Student: The target is CB1 cannabinoid receptor-interacting protein 1-like, from Haliotis: MASNFKVFLAFTKQPKDEPVYQKQDGQRFSVCNTIKLNVNSTYTVSVVIRPQRTLLRLQIQGENLGLNQVKPERDDDDSCKYQASWVTVGFEQSKSAERKELPVVLEMSNGVYMKLALQCKFYPEEETQHCHWGQPLHNIEYECNVPDGCTYVDITSTKLL

The starting nanobody, numbered sequentially along the chain, is: QVQLQESGGGLVQPGGSLRLSCAASGRALSSNSVSWFRQAPGKEREFVATAGVSPSLTFYADSVQGRFTVSRDNAKNTVYLQMNSLKPEDTAVYYCAILVRDLYAPGKYYWGQGTQVTVSS

Predicted complex (target, then binder):
Amino acid sequence: MASNFKVFLAFTKQPKDEPVYQKQDGQRFSVCNTIKLNVNSTYTVSVVIRPQRTLLRLQIQGENLGLNQVKPERDDDDSCKYQASWVTVGFEQSKSAERKELPVVLEMSNGVYMKLALQCKFYPEEETQHCHWGQPLHNIEYECNVPDGCTYVDITSTKLL
Amino acid sequence: QVQLQESGGGLVQPGGSLRLSCAASGRALSSNSVSWFRQAPGKEREFVATAGVSPSLTFYADSVQGRFTVSRDNAKNTVYLQMNSLKPEDTAVYYCAILVRDLYAPGKYYWGQGTQVTVSS
Repeated sequence: MASNFKVFLAFTKQPKDEPVYQKQDGQRFSVCNTIKLNVNSTYTVSVVIRPQRTLLRLQIQGENLGLNQVKPERDDDDSCKYQASWVTVGFEQSKSAERKELPVVLEMSNGVYMKLALQCKFYPEEETQHCHWGQPLHNIEYECNVPDGCTYVDITSTKLL
Repeated sequence: QVQLQESGGGLVQPGGSLRLSCAASGRALSSNSVSWFRQAPGKEREFVATAGVSPSLTFYADSVQGRFTVSRDNAKNTVYLQMNSLKPEDTAVYYCAILVRDLYAPGKYYWGQGTQVTVSS
């Protein structure tokens, strides 16, 4: 199993499979980009791991999601692909200056795990004027390394795509 | 290359039923989300339903919820739209579409040619 790999994480809002949006916050917050989400909404969460590495568990805000493995389209595709449904029930809309941390945990084979903290802002259900203001976010690319003798993933680069 | 072919459209009376088929070649549907859209004359194309890669990833527009059902037969590389309790407002050309996602680019729909559904007494 390679010590270096990539993880791609994406959110698409259902039922129309629309991308979520993000905005640059500059240096006013701990993270310079904010992912924009609606409360009481259904998202498809997509994970691609390259080269192949099995994803055993996907957890968002303490909820384990039901993973569906997606077969790669080509035999030479060295990726594992997964999708899960996630519902933002129990989340409160953010206040105008508020940003929330969304914890995401990916548990992989051999006890390897990856912890993410996504900076998010939650908008009212079906609100689109502000929630869709900014740039579409199609994927987040993480460059990952598992140091020798460790079970945690070290994230060496993050790109919003 | 993916090619999609819809079939099963026709003329039906209000309250009737039709089953549309979307057969694919050049790409396995089992790895892709397949969606149905429709376009009535003079109107924009609107979303109808999605058959995701698993039943837990199935979605419907509010206007068809409870009346329409999507299903897939991966062995036949085909997705179906069962339309029940049809109304004149359902009259449209129905298209199936496959969403092909790229890791570094926006996802892109590939469309079939469409099949006409007409609900009229």

Tutor: Every structure and outcome here is a prediction, with no binding measurements behind it.

Student: What do V53->I in CDR2 and Y104->R in CDR3 do? V53 rests against the target's V70, while Y104 contacts its F8 and L161 and hydrogen-bonds to E141.

Tutor: The calculation disfavors the pair. I53 keeps V70 and adds the target's Q83, but R104 only grazes E141. Losing the ring against hydrophobic F8 and L161 is the likelier cost.

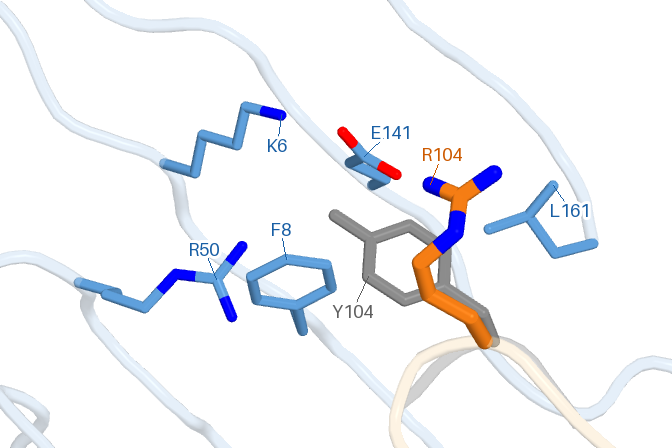
Y104->R near the target's F8, E141 and L161, with the old side chain gray, the new one orange and target residues blue. Dashes in these pictures mark polar contacts in a single prediction; the description keeps to bonds found in a majority of the models.

Student: And L99->S with Y109->R, both in CDR3? L99 lies against the target's D17, and Y109 brushes its K16.

Tutor: This design is favored and becomes the current lead. S99 hydrogen-bonds to D17, R109 to the backbone of K16, and Y104 to the target's K6. Polar groups probably suit this charged stretch, though either mutation could be responsible.

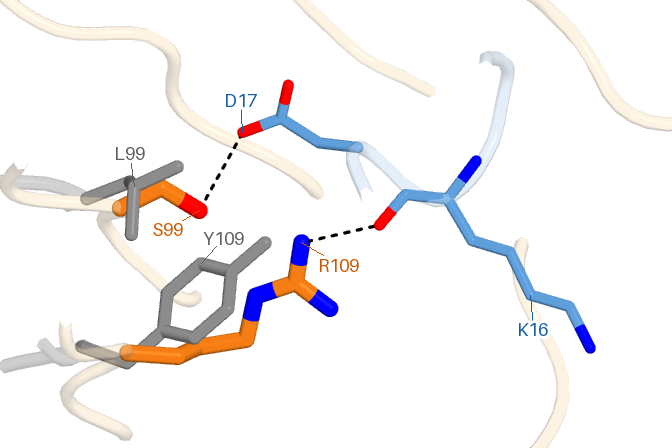
L99->S and Y109->R beside the target's K16 and D17.

Student: On that lead, what about A28->T in CDR1 and R101->L in CDR3? A28 skims the target's E73, and R101 leans on its T12.

Tutor: They are strongly disfavored. T28 contacts E73 and L101 shifts to the target's V48. Despite new hydrogen bonds elsewhere, the binder's L103 loses its backbone bond to N139, and Y104 loses K6 and F8, suggesting that CDR3 is displaced.

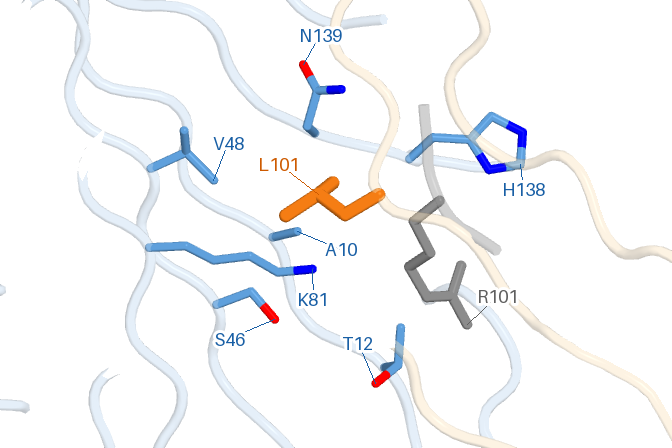
R101->L near the target's T12 and V48.

Student: V100 in CDR3 has no consistent contact with the target. How does V100->R fare?

Tutor: The calculation heavily disfavors it and finds no reliable binding arrangement. The contacts don't explain this. Valine may support the loop's shape in a way that a long, charged side chain cannot.

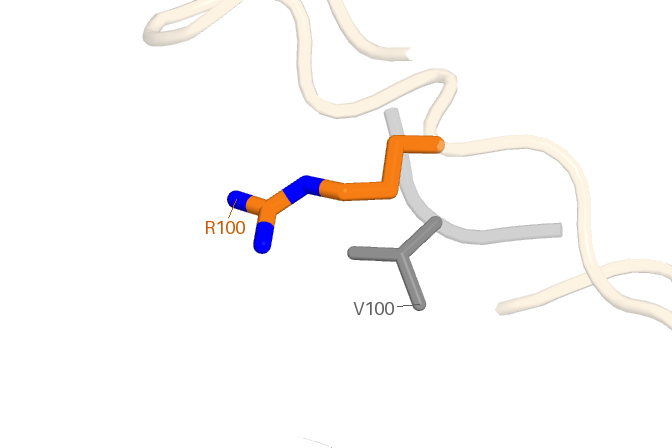
V100->R, with no target residue close enough to be drawn.

Student: What about S31->L in CDR1 with P106->A in CDR3? S31 hydrogen-bonds to the backbone of the target's K71 and touches E73, while P106 sits against its H138.

Tutor: That design is strongly disfavored, and its placement on the target is uncertain. Leucine lacks serine's hydroxyl and alanine lacks proline's rigidity, so either loss could matter.

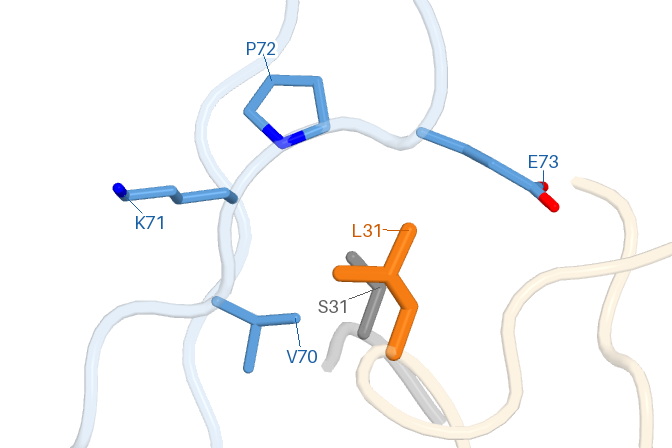
S31->L by the target's K71 and E73.

Student: Suppose that same serine stays polar, with S31->Q, alongside L57->P in CDR2. L57 contacts the target's S85.

Tutor: The calculation disfavors this by a wide margin, with no dependable model of the complex. Glutamine may be too long for serine's place, or proline may distort CDR2.

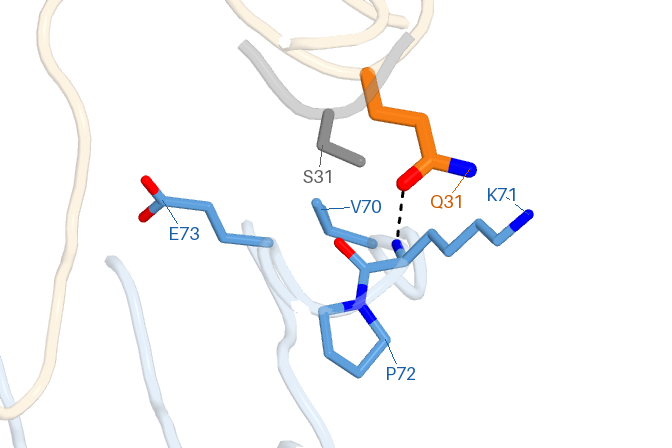
S31->Q by the target's K71 and E73.

Student: What does Y104->F do alone? In the current lead, the tyrosine hydrogen-bonds to the target's K6 and E141 and lies against F8, E141 and L161.

Tutor: It is sharply disfavored. F104 keeps only a glancing contact with the target's R50, and L103 loses its backbone bond to N139. Since only the hydroxyl is removed, its hydrogen bonds probably hold the ring in place.

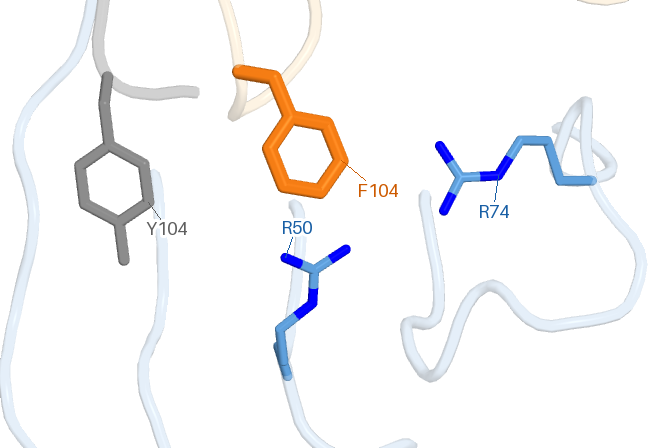
Y104->F near the target's R50 and R74, with the old binder laid onto the new pose.

Student: How about L103->W with R109->N? L103 nestles against the target's F8 and V48, and its backbone bonds to N139. R109 bonds to the backbone of the target's K16.

Tutor: This pair is heavily disfavored, and the binder cannot be placed with confidence. Tryptophan may crowd the hydrophobic patch, while asparagine may be too short to reach K16.

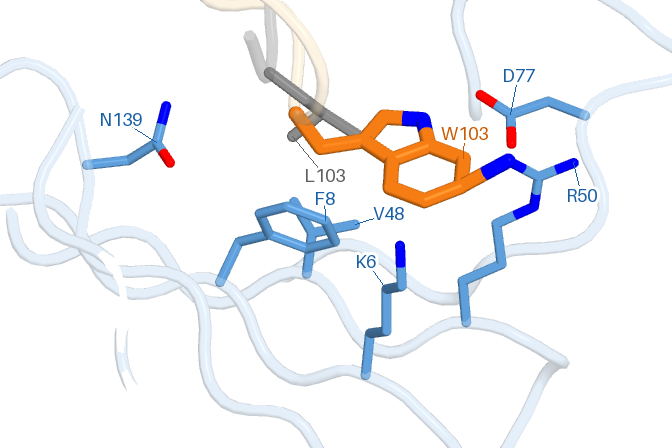
L103->W among the target's F8, V48 and N139.

Student: S54 in CDR2 touches the target's N68 and hydrogen-bonds to it. What happens with S54->G?

Tutor: The calculation strongly disfavors it. G54 hardly meets N68, V53 and L57 pick up the target's Q83, and Y104, over in CDR3, loses its bonds to K6 and E141. The serine seems to help position the whole binder.

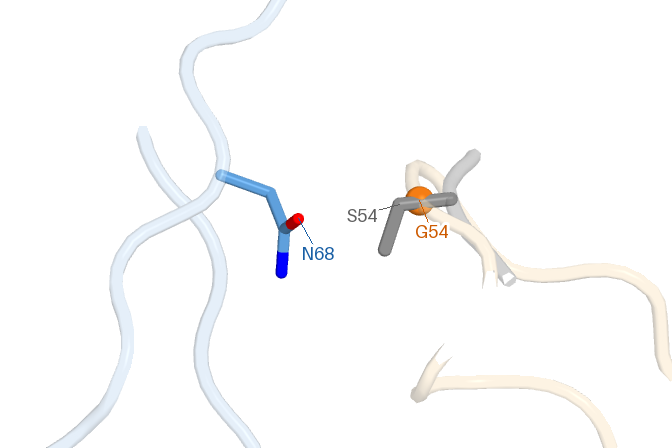
S54->G next to the target's N68.

Student: And S56->Q in CDR2 with R101->D? In the current lead S56 also hydrogen-bonds to the target's N68, and R101 rests on its T12.

Tutor: They are disfavored by a large margin, and no convincing complex emerges. Aspartate reverses the charge near the target's acidic D17, so repulsion is plausible, but the glutamine may contribute too.

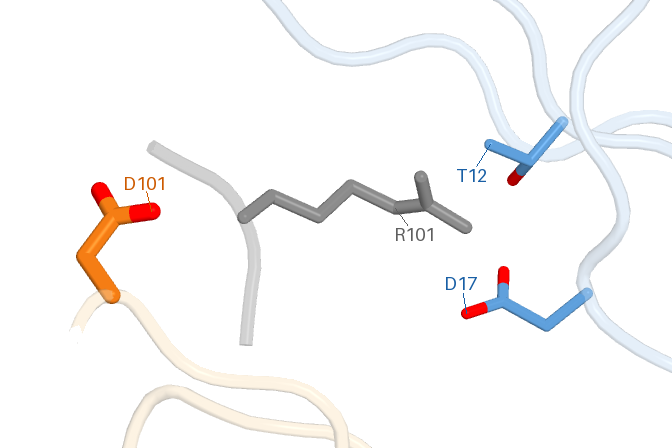
R101->D near the target's T12 and D17, with the variant laid onto the earlier design's pose.

Student: What about L57->I with Y104->W? L57 touches the target's S85, and Y104 spans its K6, F8, E141 and L161.

Tutor: The calculation strongly disfavors them, leaving the binding position unresolved. Tryptophan is bulkier and lacks the hydroxyl, which fits the apparent need for tyrosine here. The effect of isoleucine cannot be separated out.

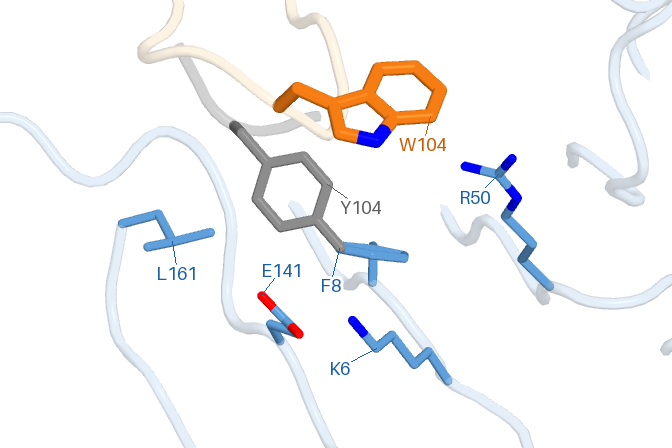
Y104->W among the target's K6, F8, E141 and L161.

Student: Take R101->L with L103->A. The old side chains meet the target at T12, and at F8 and V48, respectively.

Tutor: This design is heavily disfavored. L101 moves to the target's S46, and A103 keeps F8 but loses V48 and the backbone bond to N139. Y104 also loses K6 and F8. Alanine probably underfills the patch, though arginine's removal may matter as much.

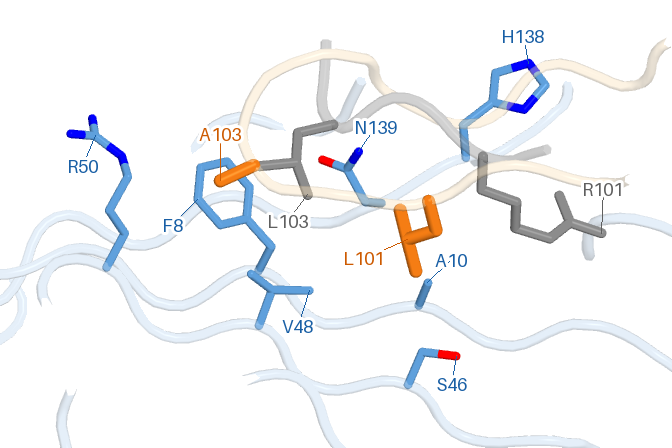
R101->L and L103->A near the target's F8, S46 and V48.

Student: What if R101->L comes with S31->T? R101 contacts the target's T12, and S31 its E73 and the backbone of K71.

Tutor: The result is strongly disfavored. T31 touches the target's V70 and E73 but loses the K71 bond, and L101 moves to V48. CDR3's bonds to N139 and K6 disappear, as in both earlier designs with L101. That implicates the leucine, although it never appears alone.

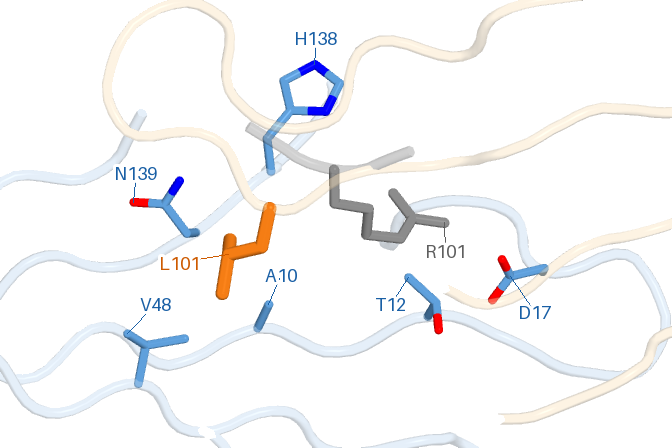
R101->L near the target's T12, D17 and V48.

Student: G107 in CDR3 makes only faint contact with the target's H138. What does G107->F do?

Tutor: The calculation favors it, so it joins S99 and R109 in the current lead. F107 lies against the target's P19, and its backbone hydrogen-bonds to H138. Elsewhere, A28 gains contact with E73, L57 with Q83, and R109 with the backbone of D17. Aromatic rings pair well with proline, and this one probably covers surface that glycine leaves bare.

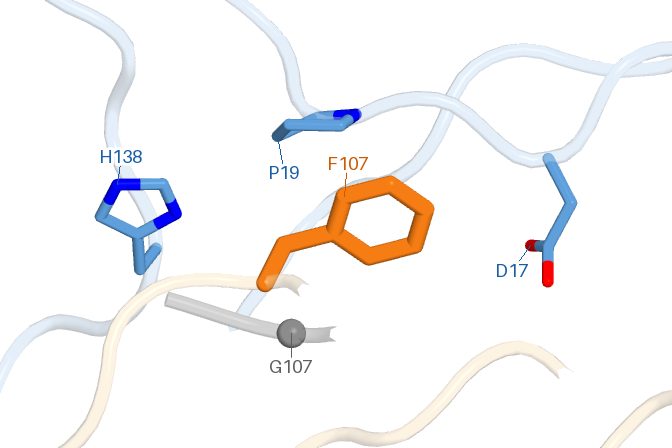
G107->F by the target's P19 and H138.

Student: From there, what about L103->I with F107->A? L103 holds the target's F8, V48 and N139, and F107 its P19 and H138.

Tutor: The pair is sharply disfavored. I103 retains F8 and the backbone bond to N139 but loses V48. A107 gives up P19 and scarcely reaches H138. Poorer hydrophobic coverage at either site could account for it.

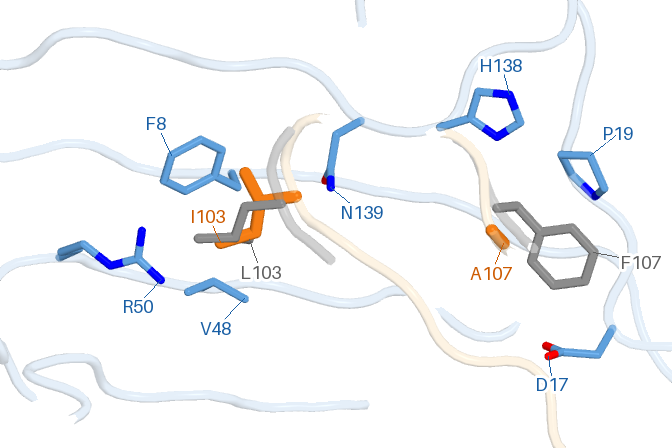
L103->I and F107->A near the target's F8, V48, P19 and H138.

Student: And L103->F by itself, replacing the leucine against the target's F8 and V48?

Tutor: It is disfavored, though less severely. F103 keeps those contacts and the N139 bond and adds the target's R50, but neighboring Y104 loses its bonds to K6 and E141. The larger ring seems to gain contact at the tyrosine's expense.

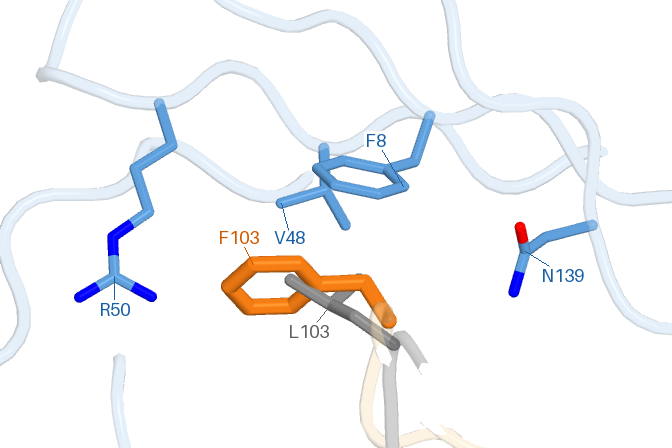
L103->F among the target's F8, V48, R50 and N139.

Student: What about S56->R with S99->N? S56 hydrogen-bonds to the target's N68, while S99 by now only brushes its D17.

Tutor: The calculation favors this design, and it becomes the current lead. R56 lightly touches the target's G66, L67 and N68, and N99 its K16 and D17. The binder's S33 gains a hydrogen bond to D17, but R109 loses its bond to that residue's backbone, and the binder's D102 sits near the like-charged E73. These contacts don't clearly explain the gain, and neither mutation can be credited alone.

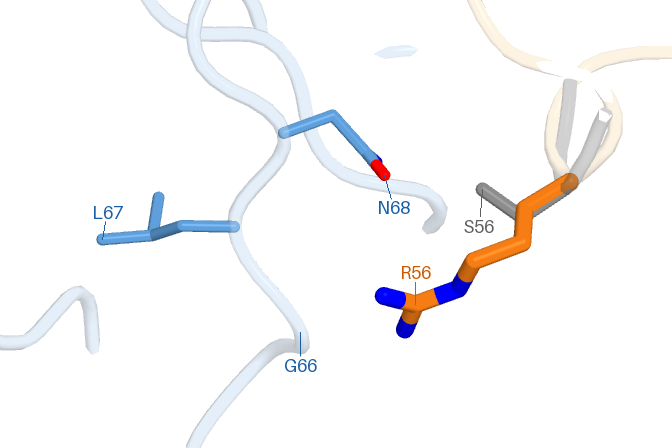
S56->R beside the target's G66, L67 and N68.

Student: Which design is best overall?

Tutor: That last one, carrying S56->R, L99->N, G107->F and Y109->R. The calculation strongly favors it over the start and models its interface confidently. Its sequence is: QVQLQESGGGLVQPGGSLRLSCAASGRALSSNSVSWFRQAPGKEREFVATAGVSPRLTFYADSVQGRFTVSRDNAKNTVYLQMNSLKPEDTAVYYCAINVRDLYAPFKRYWGQGTQVTVSS

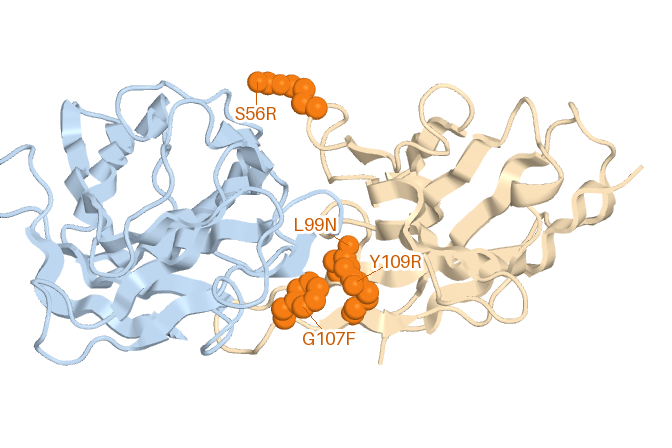
The whole final complex, with the target pale blue, the binder pale orange and side chains that differ from the start as orange spheres.

Student: So what does this target want from a binder?

Tutor: In CDR3, the predictions favor a medium-sized hydrophobic residue, L103, against the target's F8 and V48, with a backbone bond to N139. Beside it they favor Y104, whose ring meets F8 and whose hydroxyl can bond to K6 and E141. An aromatic residue at 107 suits the target's P19, while P106 rests on H138.

The target's acidic residues appear to suit positive and polar partners. In the final model, the binder's R101 forms a salt bridge with D17, R109 with E18, and R27 with E73. The favored designs keep a polar residue at 99, S31 bonding to the backbone of the target's K71, and S54 bonding to its N68. The binder's F47 and F59 cover the target around P15, and V53 and L57 meet V70 and S85, though none of these four is changed alone.

The single mutations argue against removing the hydroxyl at 54 or 104, putting arginine at 100, or enlarging 103 to phenylalanine. Replacing S31 or R101 also looks unwise, on the weaker evidence of paired mutations. Above all, the predictions favor adding contact only where the existing hydrogen bonds of L103 and Y104 survive.